# Designing an antibody Fv against a gamma-glutamylcyclotransferase family protein

A helical phenylalanine, met by aromatic side chains of the starting antibody, is the landmark of this site on a gamma-glutamylcyclotransferase family protein from Gammaproteobacteria. The structures and outcomes described here all come from computation, and none has been checked by experiment.

Target: MAFNLHPHRVAVYGTLKRGRSNHGFLKGARYLGTDRLVTITLYDLGPCPAARMEKSQGVEVEVYAVTPRGLNRLDQLEEHIPRSPERSVYDRKEVGTRHGPAWVYLYNLPVKGFRRIVRGGW

Starting Fv: VH: QVQLVQSGAEVKKPGASVKVSCKASGYTILDLPMNWMRQAPGQGLEWMGWIWDSDGLLTYADKFQGRVTFTLDTSISTAYMELSRLRSDDTAVYYCARLLSPTGDLRDYWGQGTLVTVSS VL: DVVMTQSPLSLPVTLGQPASISCRSSQSLLYLGLNNHLHWYLQKPGQSPQLLIYLASYRASGVPDRFSGSGSGTDFTLKISRVEAEDVGVYYCMQKIFFLVTFGQGTKLEIK

Co-folded model of the target and the binder:
Amino acid sequence: MAFNLHPHRVAVYGTLKRGRSNHGFLKGARYLGTDRLVTITLYDLGPCPAARMEKSQGVEVEVYAVTPRGLNRLDQLEEHIPRSPERSVYDRKEVGTRHGPAWVYLYNLPVKGFRRIVRGGW
Amino acid sequence: QVQLVQSGAEVKKPGASVKVSCKASGYTILDLPMNWMRQAPGQGLEWMGWIWDSDGLLTYADKFQGRVTFTLDTSISTAYMELSRLRSDDTAVYYCARLLSPTGDLRDYWGQGTLVTVSS
Amino acid sequence: DVVMTQSPLSLPVTLGQPASISCRSSQSLLYLGLNNHLHWYLQKPGQSPQLLIYLASYRASGVPDRFSGSGSGTDFTLKISRVEAEDVGVYYCMQKIFFLVTFGQGTKLEIK
Repeated sequence: MAFNLHPHRVAVYGTLKRGRSNHGFLKGARYLGTDRLVTITLYDLGPCPAARMEKSQGVEVEVYAVTPRGLNRLDQLEEHIPRSPERSVYDRKEVGTRHGPAWVYLYNLPVKGFRRIVRGGW
Repeated sequence: QVQLVQSGAEVKKPGASVKVSCKASGYTILDLPMNWMRQAPGQGLEWMGWIWDSDGLLTYADKFQGRVTFTLDTSISTAYMELSRLRSDDTAVYYCARLLSPTGDLRDYWGQGTLVTVSS
Repeated sequence: DVVMTQSPLSLPVTLGQPASISCRSSQSLLYLGLNNHLHWYLQKPGQSPQLLIYLASYRASGVPDRFSGSGSGTDFTLKISRVEAEDVGVYYCMQKIFFLVTFGQGTKLEIK
């Protein structure tokens, strides 16, 4: 029997946030709340942000509990290849949040020339 | 081997509804979205939207919003497209397709098409 | 909304000669600076569409090497180095970003 339908947590910072263009891909997820992460920095790519594991002054995220199939759909959206994280457009890594450990999608491509966002959100 | 098999041709009167089925084999229907397209006689391909989840993860193209309904029956690996309040300009071949994913199988799979004719 | 514009819409070609089809997008299809999310399809008479080129320049499995794709951002080209009788049909460019799909109007290739 599947007793925890939402075993994964994801912290989102960009187009998946409430009111943003891709939020619909979180259909069926359970909203857990907000957090501010000092462990990531954002870069503004234009149509979307990119996160890096770099110290910041606090990046705002929303944290969701998702099903295994929900996580797969987010992986498809982020072009993440679970068996080949290094070849993925976004890798995902677990970080601490006030809602428990959560996956964050981290951009694998160069960010030189893009504006940094060290505080707040995109 | 992935295969998408659609229901047979339909003839309908204006104002009726039509429901086209698309049965998948060799493919787990929830792994990627099922897309629906149509093509009127002598015209180009037109995207209608997709469905990914029986619990309502789906998107309809703006043109079809309010007239089209996508559903899934995962127990028989079948997707459905229902178009209501049919008009003569809804006469078209309707296709289901699982389109390629850059992170997965780099192949498209298309159904054989279902001709829907709307005539008085 | 992304608009996809093909040129020409009708392409009569002599057997054995090259053919070229242009596709222009109203928005850049270069997602995240890495991939051009532009694909080319051929619909032969009486058939379902079949994928020819994905991500602007990669040939799909089983597609002859006389087909090639090029371009980036908003401007893309499909080339056939030497047209054969089996190449007759309607060619579509298609964009898919965030699973949202737009087709071009189609280019009808026929042997003159």

Numbering is sequential along each chain. Antibody residues carry the prefix VH or VL, and residues without one belong to the target. Each variant is made from, and compared with, the baseline, meaning the best design so far.

## The arginines and the loops facing them

What happens when VH T28D in CDR-H1, VH P102L in CDR-H3 and VL Y58D in CDR-L2 are made together?

Predicted binding is greatly improved, and this variant becomes the baseline. Neither VH T28 nor VL Y58 has a lasting contact with the target, whereas VH D28 forms a salt bridge with R69 and VL D58 forms one with R87. VH P102 only grazes E79, but VH L102 rests against I81 and makes a backbone hydrogen bond to R83. Next door, VH T103 loses its hydrogen bond to Q76 and its packing on E79 and I81. Pairing acids with arginines is a plausible source of the gain, though no single mutation can be credited.

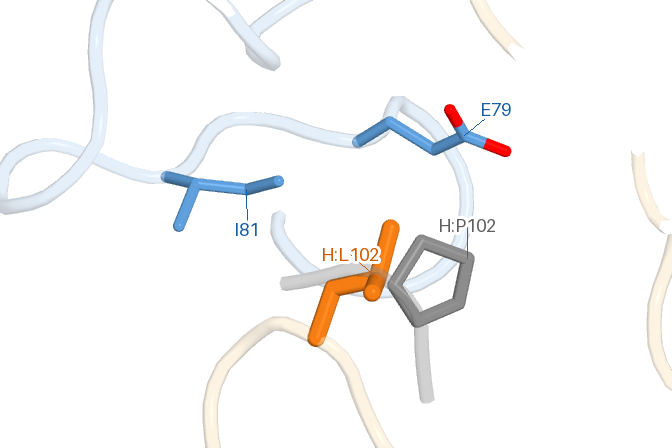
VH P102L beside E79 and I81, with the old side chain in gray, the new one in orange and target residues in blue. Dashes in these pictures mark polar contacts in a single prediction; the description keeps to bonds found in a majority of the models.

What does VH G104D, in CDR-H3, do alone?

It is predicted to be harmless but no help, so the baseline stands. Glycine and aspartate both make a backbone hydrogen bond to R83, and the added carboxylate finds no partner on the target.

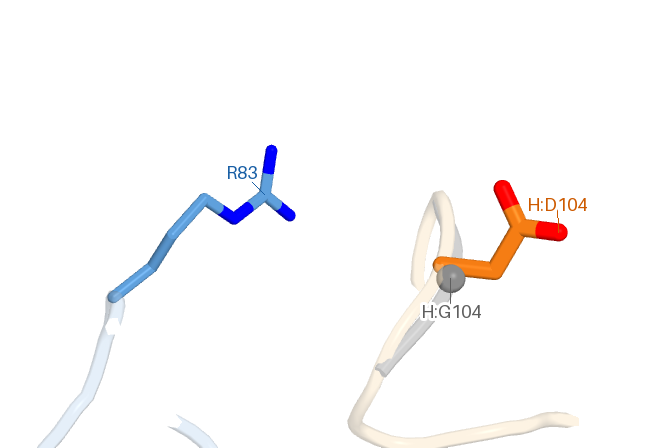
VH G104D shown with target R83.

How does the design fare with VH L30D in CDR-H1, VL D58W in CDR-L2 and VL F98Q in CDR-L3?

By the model it is far less likely to bind, and the mutations are dropped. VH D30 keeps the leucine's contact with R69 and adds a salt bridge, while VL Q98 lies against L77 as the phenylalanine does. VL W58, however, trades the salt bridge with R87 for a glancing touch. VL L55 also leaves R87, and VL N35 loses its hydrogen bond to E79. Disruption around R87 may outweigh the new charge pair.

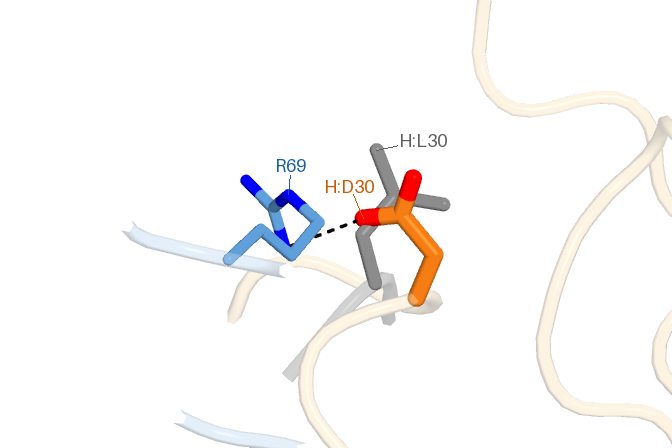
VH L30D shown with target R69.

## CDR-H3 and the light-chain loops

What follows from VH L102I and VH T103Y in CDR-H3, combined with VL F98I?

Predicted binding is essentially unchanged, and the baseline is kept. VH T103 lies against Q76, while the larger VH Y103 also reaches D75, H80 and I81, hydrogen bonding to the backbones of D75 and H80. In exchange, VH I102 keeps I81 but loses the bond to R83, VH S101 loses its bond to Q76, and VL I98 only brushes N22 and L77. Gains and losses appear to cancel.

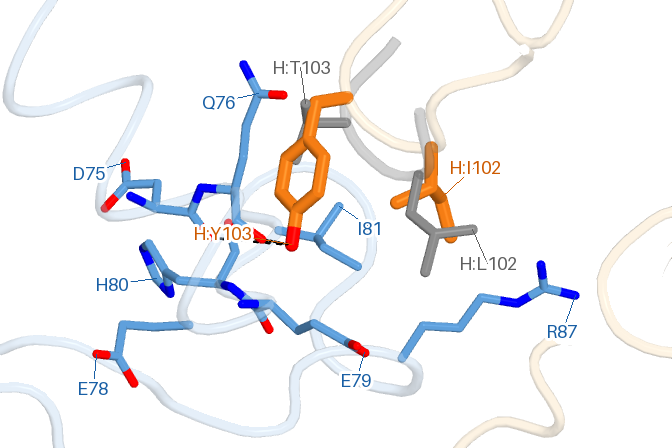
VH T103Y and VH L102I among target D75, Q76, E79, H80 and I81.

What is the effect of VL L34Y in CDR-L1?

This mutation is predicted to be very harmful and is not kept. The leucine fits against R87, S88, V89 and L109. The tyrosine gives up S88, reaches E86 and hydrogen bonds to the backbones of E86 and R87, while VH S101 loses its bond to Q76. The ring may be too bulky here, but the contacts do not explain so large a drop.

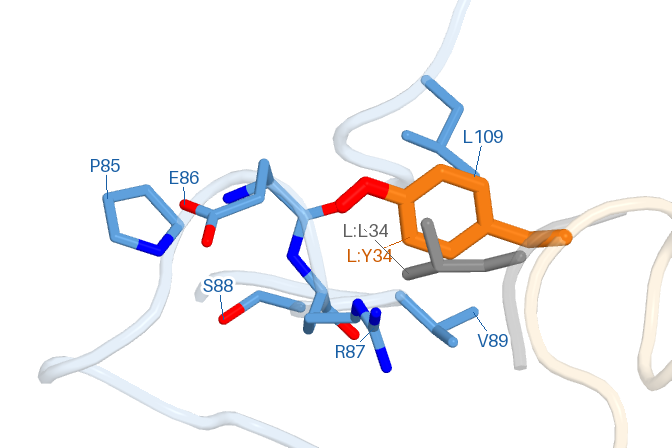
VL L34Y with target E86, R87, S88, V89 and L109.

## CDR-H2 and CDR-H1 against the helices

How does CDR-H2 respond to VH W50Y, VH D55S and VH L57Y?

Predicted binding is sharply reduced, so the baseline stays. In the baseline, VH W50 meets F25, VH D55 skims K27 and VH L57 leans on R73. The model cannot place the variant reliably, so its contacts are unknown and the loss cannot be assigned to one mutation.

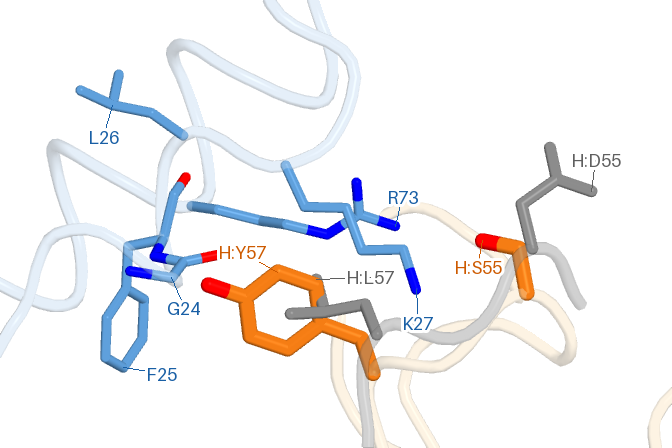
VH L57Y and VH D55S with target G24, F25, K27 and R73.

What about VH L57F alone, in the same loop?

The variant is about as likely to bind as the baseline, by the model, and is not adopted. The phenylalanine keeps the contact with R73 and spreads onto G24, F25 and K27, but VH W50 comes away from F25. One aromatic ring seems to take over from another.

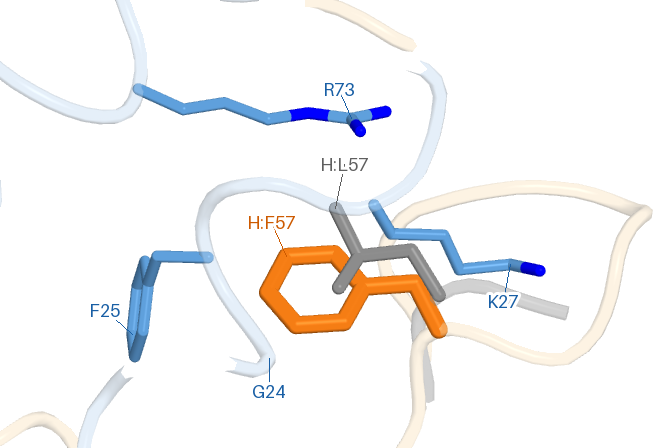
VH L57F with target G24, F25, K27 and R73.

What comes of VH D31W, VH W50F and VH L102F, one in each heavy-chain CDR?

Together they are predicted to be harmful, and none is carried forward. VH W31 lies along P68, R69 and N72 but gives up the aspartate's salt bridge with R69. The smaller VH F50 no longer holds F25, while VH F102 reproduces the leucine's contacts. Across the interface, VL L32 loses its packing on C48 and Y90 and its backbone bond to Y107. Any of these losses could contribute.

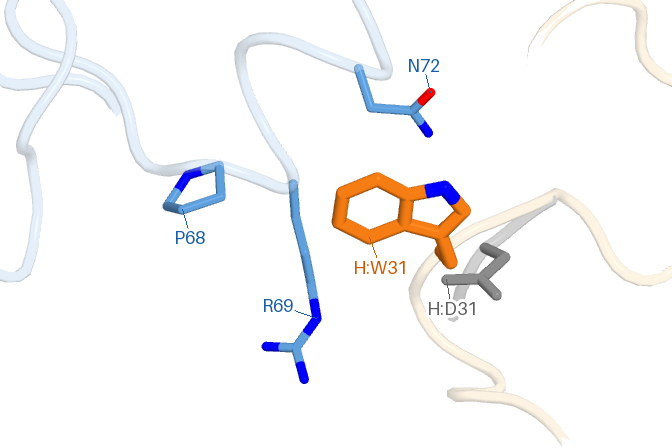
VH D31W with target P68, R69 and N72.

How does VH L32Y, in CDR-H1, compare with the baseline?

It is predicted to be helpful and gives the new baseline. The leucine scarcely reaches Q76, whereas the tyrosine settles against it, probably because a longer, flat side chain spans the gap. VH L57 also gains contact with F25 and VH T103 gains a backbone bond to R83, although VL L32 slips off Y90.

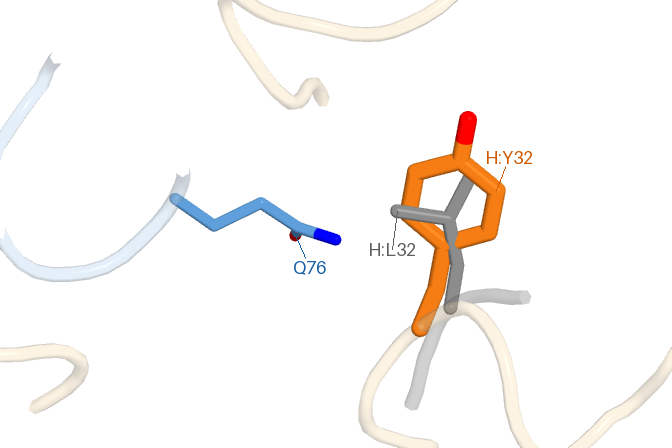
VH L32Y shown with target Q76.

## The target's loops around R83, R87 and V89

What results from VH G56R in CDR-H2, VH T103A in CDR-H3 and VL L32F in CDR-L1?

The model makes this variant much less likely to bind, and it is set aside. VH R56, like the glycine, hardly meets K27. VH A103 stays on Q76 but lacks the backbone bond to R83. VL F32 keeps C48, V89 and Y107 and adds L109, yet loses the leucine's backbone bond to Y107. Elsewhere, VH D55 gains a salt bridge with K27, while VH W50 leaves F25, VL L55 leaves R87 and VH L102 loses its bond to R83. The missing backbone bonds suggest shifted loops, with no single cause isolated.

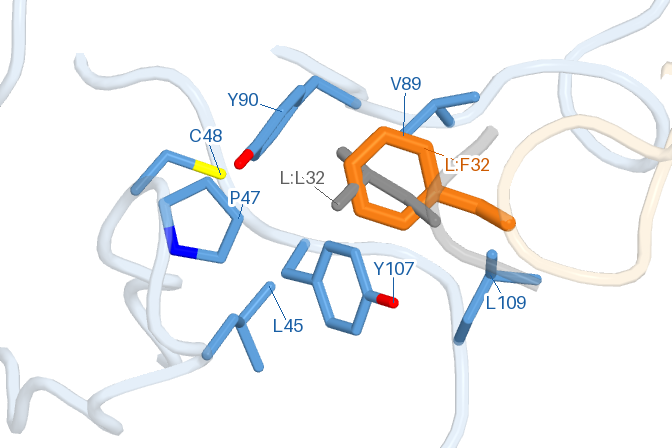
VL L32F with target C48, V89, Y90, Y107 and L109.

What does VH G104E do in CDR-H3?

It reduces predicted binding, and the glycine stays. The glutamate makes no stable target contact and loses the glycine's backbone bond to R83. Nearby, VH S101 and VH L102 lose their bonds to Q76 and R83, respectively. Since aspartate is tolerated here in an earlier baseline, extra length is a likelier cause than charge.

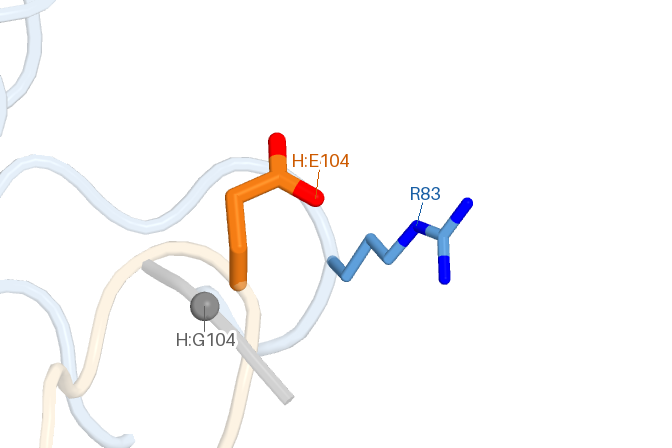
VH G104E shown with target R83.

Where does VL D58K, in CDR-L2, leave the design?

It is less likely to bind, by the model, so the aspartate is retained. The salt bridge with R87 gives way to a marginal contact, as expected when one positive side chain faces another. This single mutation supports the inference that an acid suits the position, in line with the earlier variants carrying tyrosine or tryptophan.

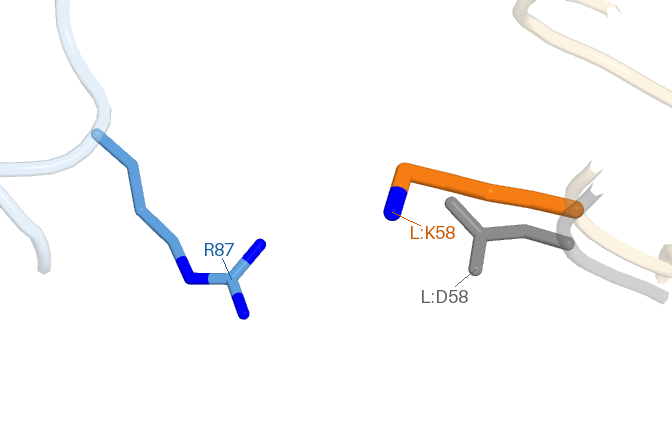
VL D58K shown with target R87.

What happens with VL Y31F in CDR-L1?

Predicted binding is about the same, and the baseline holds. Both rings lie against E79 and V89, so the tyrosine's hydroxyl appears to add little.

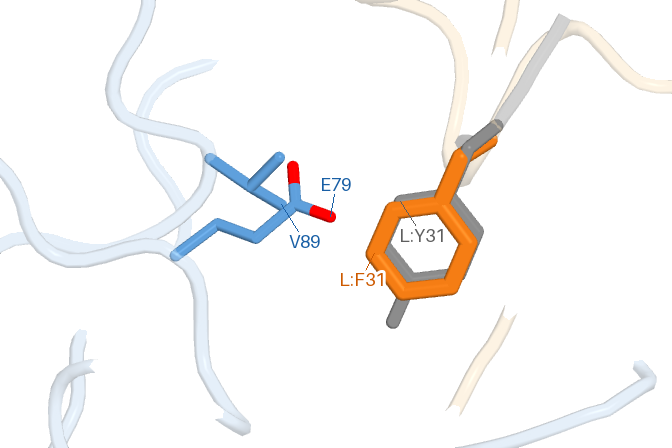
VL Y31F with target E79 and V89.

What do VH L102N and VH G104D in CDR-H3 do alongside VL F98Q in CDR-L3?

They improve predicted binding, and all enter the baseline. VH N102 stays against I81 and exchanges the backbone bond to R83 for hydrogen bonds to E79 and R87, including the backbone of R87. VH D104 replaces the glycine's backbone bond with packing and a salt bridge to R83. VL Q98 swaps packing on L77 for hydrogen bonds to N22 and the L77 backbone.

Context seems to matter. VH G104D alone forms no salt bridge, and VL F98Q forms neither hydrogen bond in its earlier combination. The asparagine may help reposition CDR-H3, but its effect is not isolated.

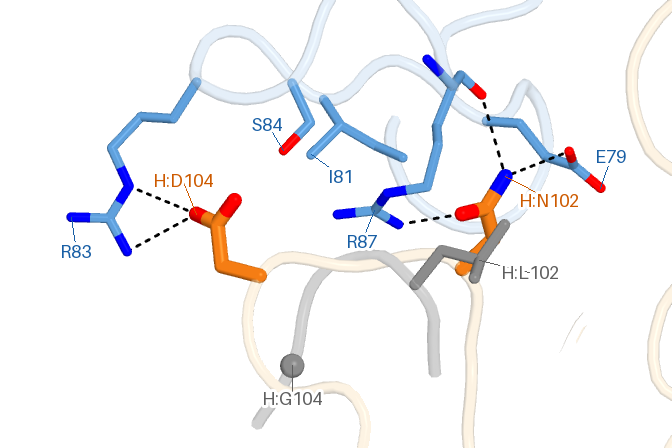
VH L102N and VH G104D with target E79, I81, R83, S84 and R87.

## The whole interface

This last variant is the best overall, with predicted binding far better than that of the start. It carries VH T28D, VH L32Y, VH P102N (by way of leucine), VH G104D, VL Y58D and VL F98Q.

Final Fv: VH: QVQLVQSGAEVKKPGASVKVSCKASGYDILDYPMNWMRQAPGQGLEWMGWIWDSDGLLTYADKFQGRVTFTLDTSISTAYMELSRLRSDDTAVYYCARLLSNTDDLRDYWGQGTLVTVSS VL: DVVMTQSPLSLPVTLGQPASISCRSSQSLLYLGLNNHLHWYLQKPGQSPQLLIYLASDRASGVPDRFSGSGSGTDFTLKISRVEAEDVGVYYCMQKIQFLVTFGQGTKLEIK

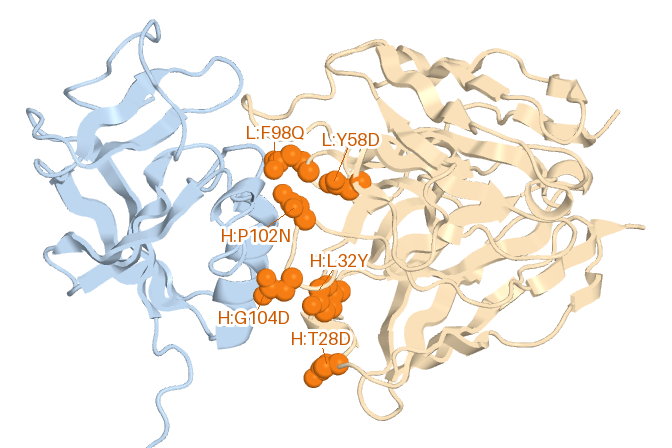
The final complex, with the target in pale blue, the Fv in pale orange and side chains that differ from the start as orange spheres.

The predictions favor aspartates facing the target's arginines: VH D28 and VH D31 at R69, VH D53 at R73, VH D104 at R83 and VL D58 at R87. On the helical surface around F25, Q76 and L77, the favored design places aromatic rings, namely VH Y32, VH W50, VH W52 and VL F99. Leucines at VL 32 and VL 34 cover the patch around V89, while amides at VH 102 and VL 98, introduced together with VH D104, supply hydrogen bonds. Phenylalanine is tolerated at VH 57 and VL 31.

The predictions argue against lysine at VL 58, tyrosine at VL 34 and glutamate at VH 104. Replacing VH D31, VH W50 or VL L32 also looks risky, though that evidence comes only from combined mutations. Overall, they favor side chains matched to the target in charge and length over bulkier ones that simply touch more of it.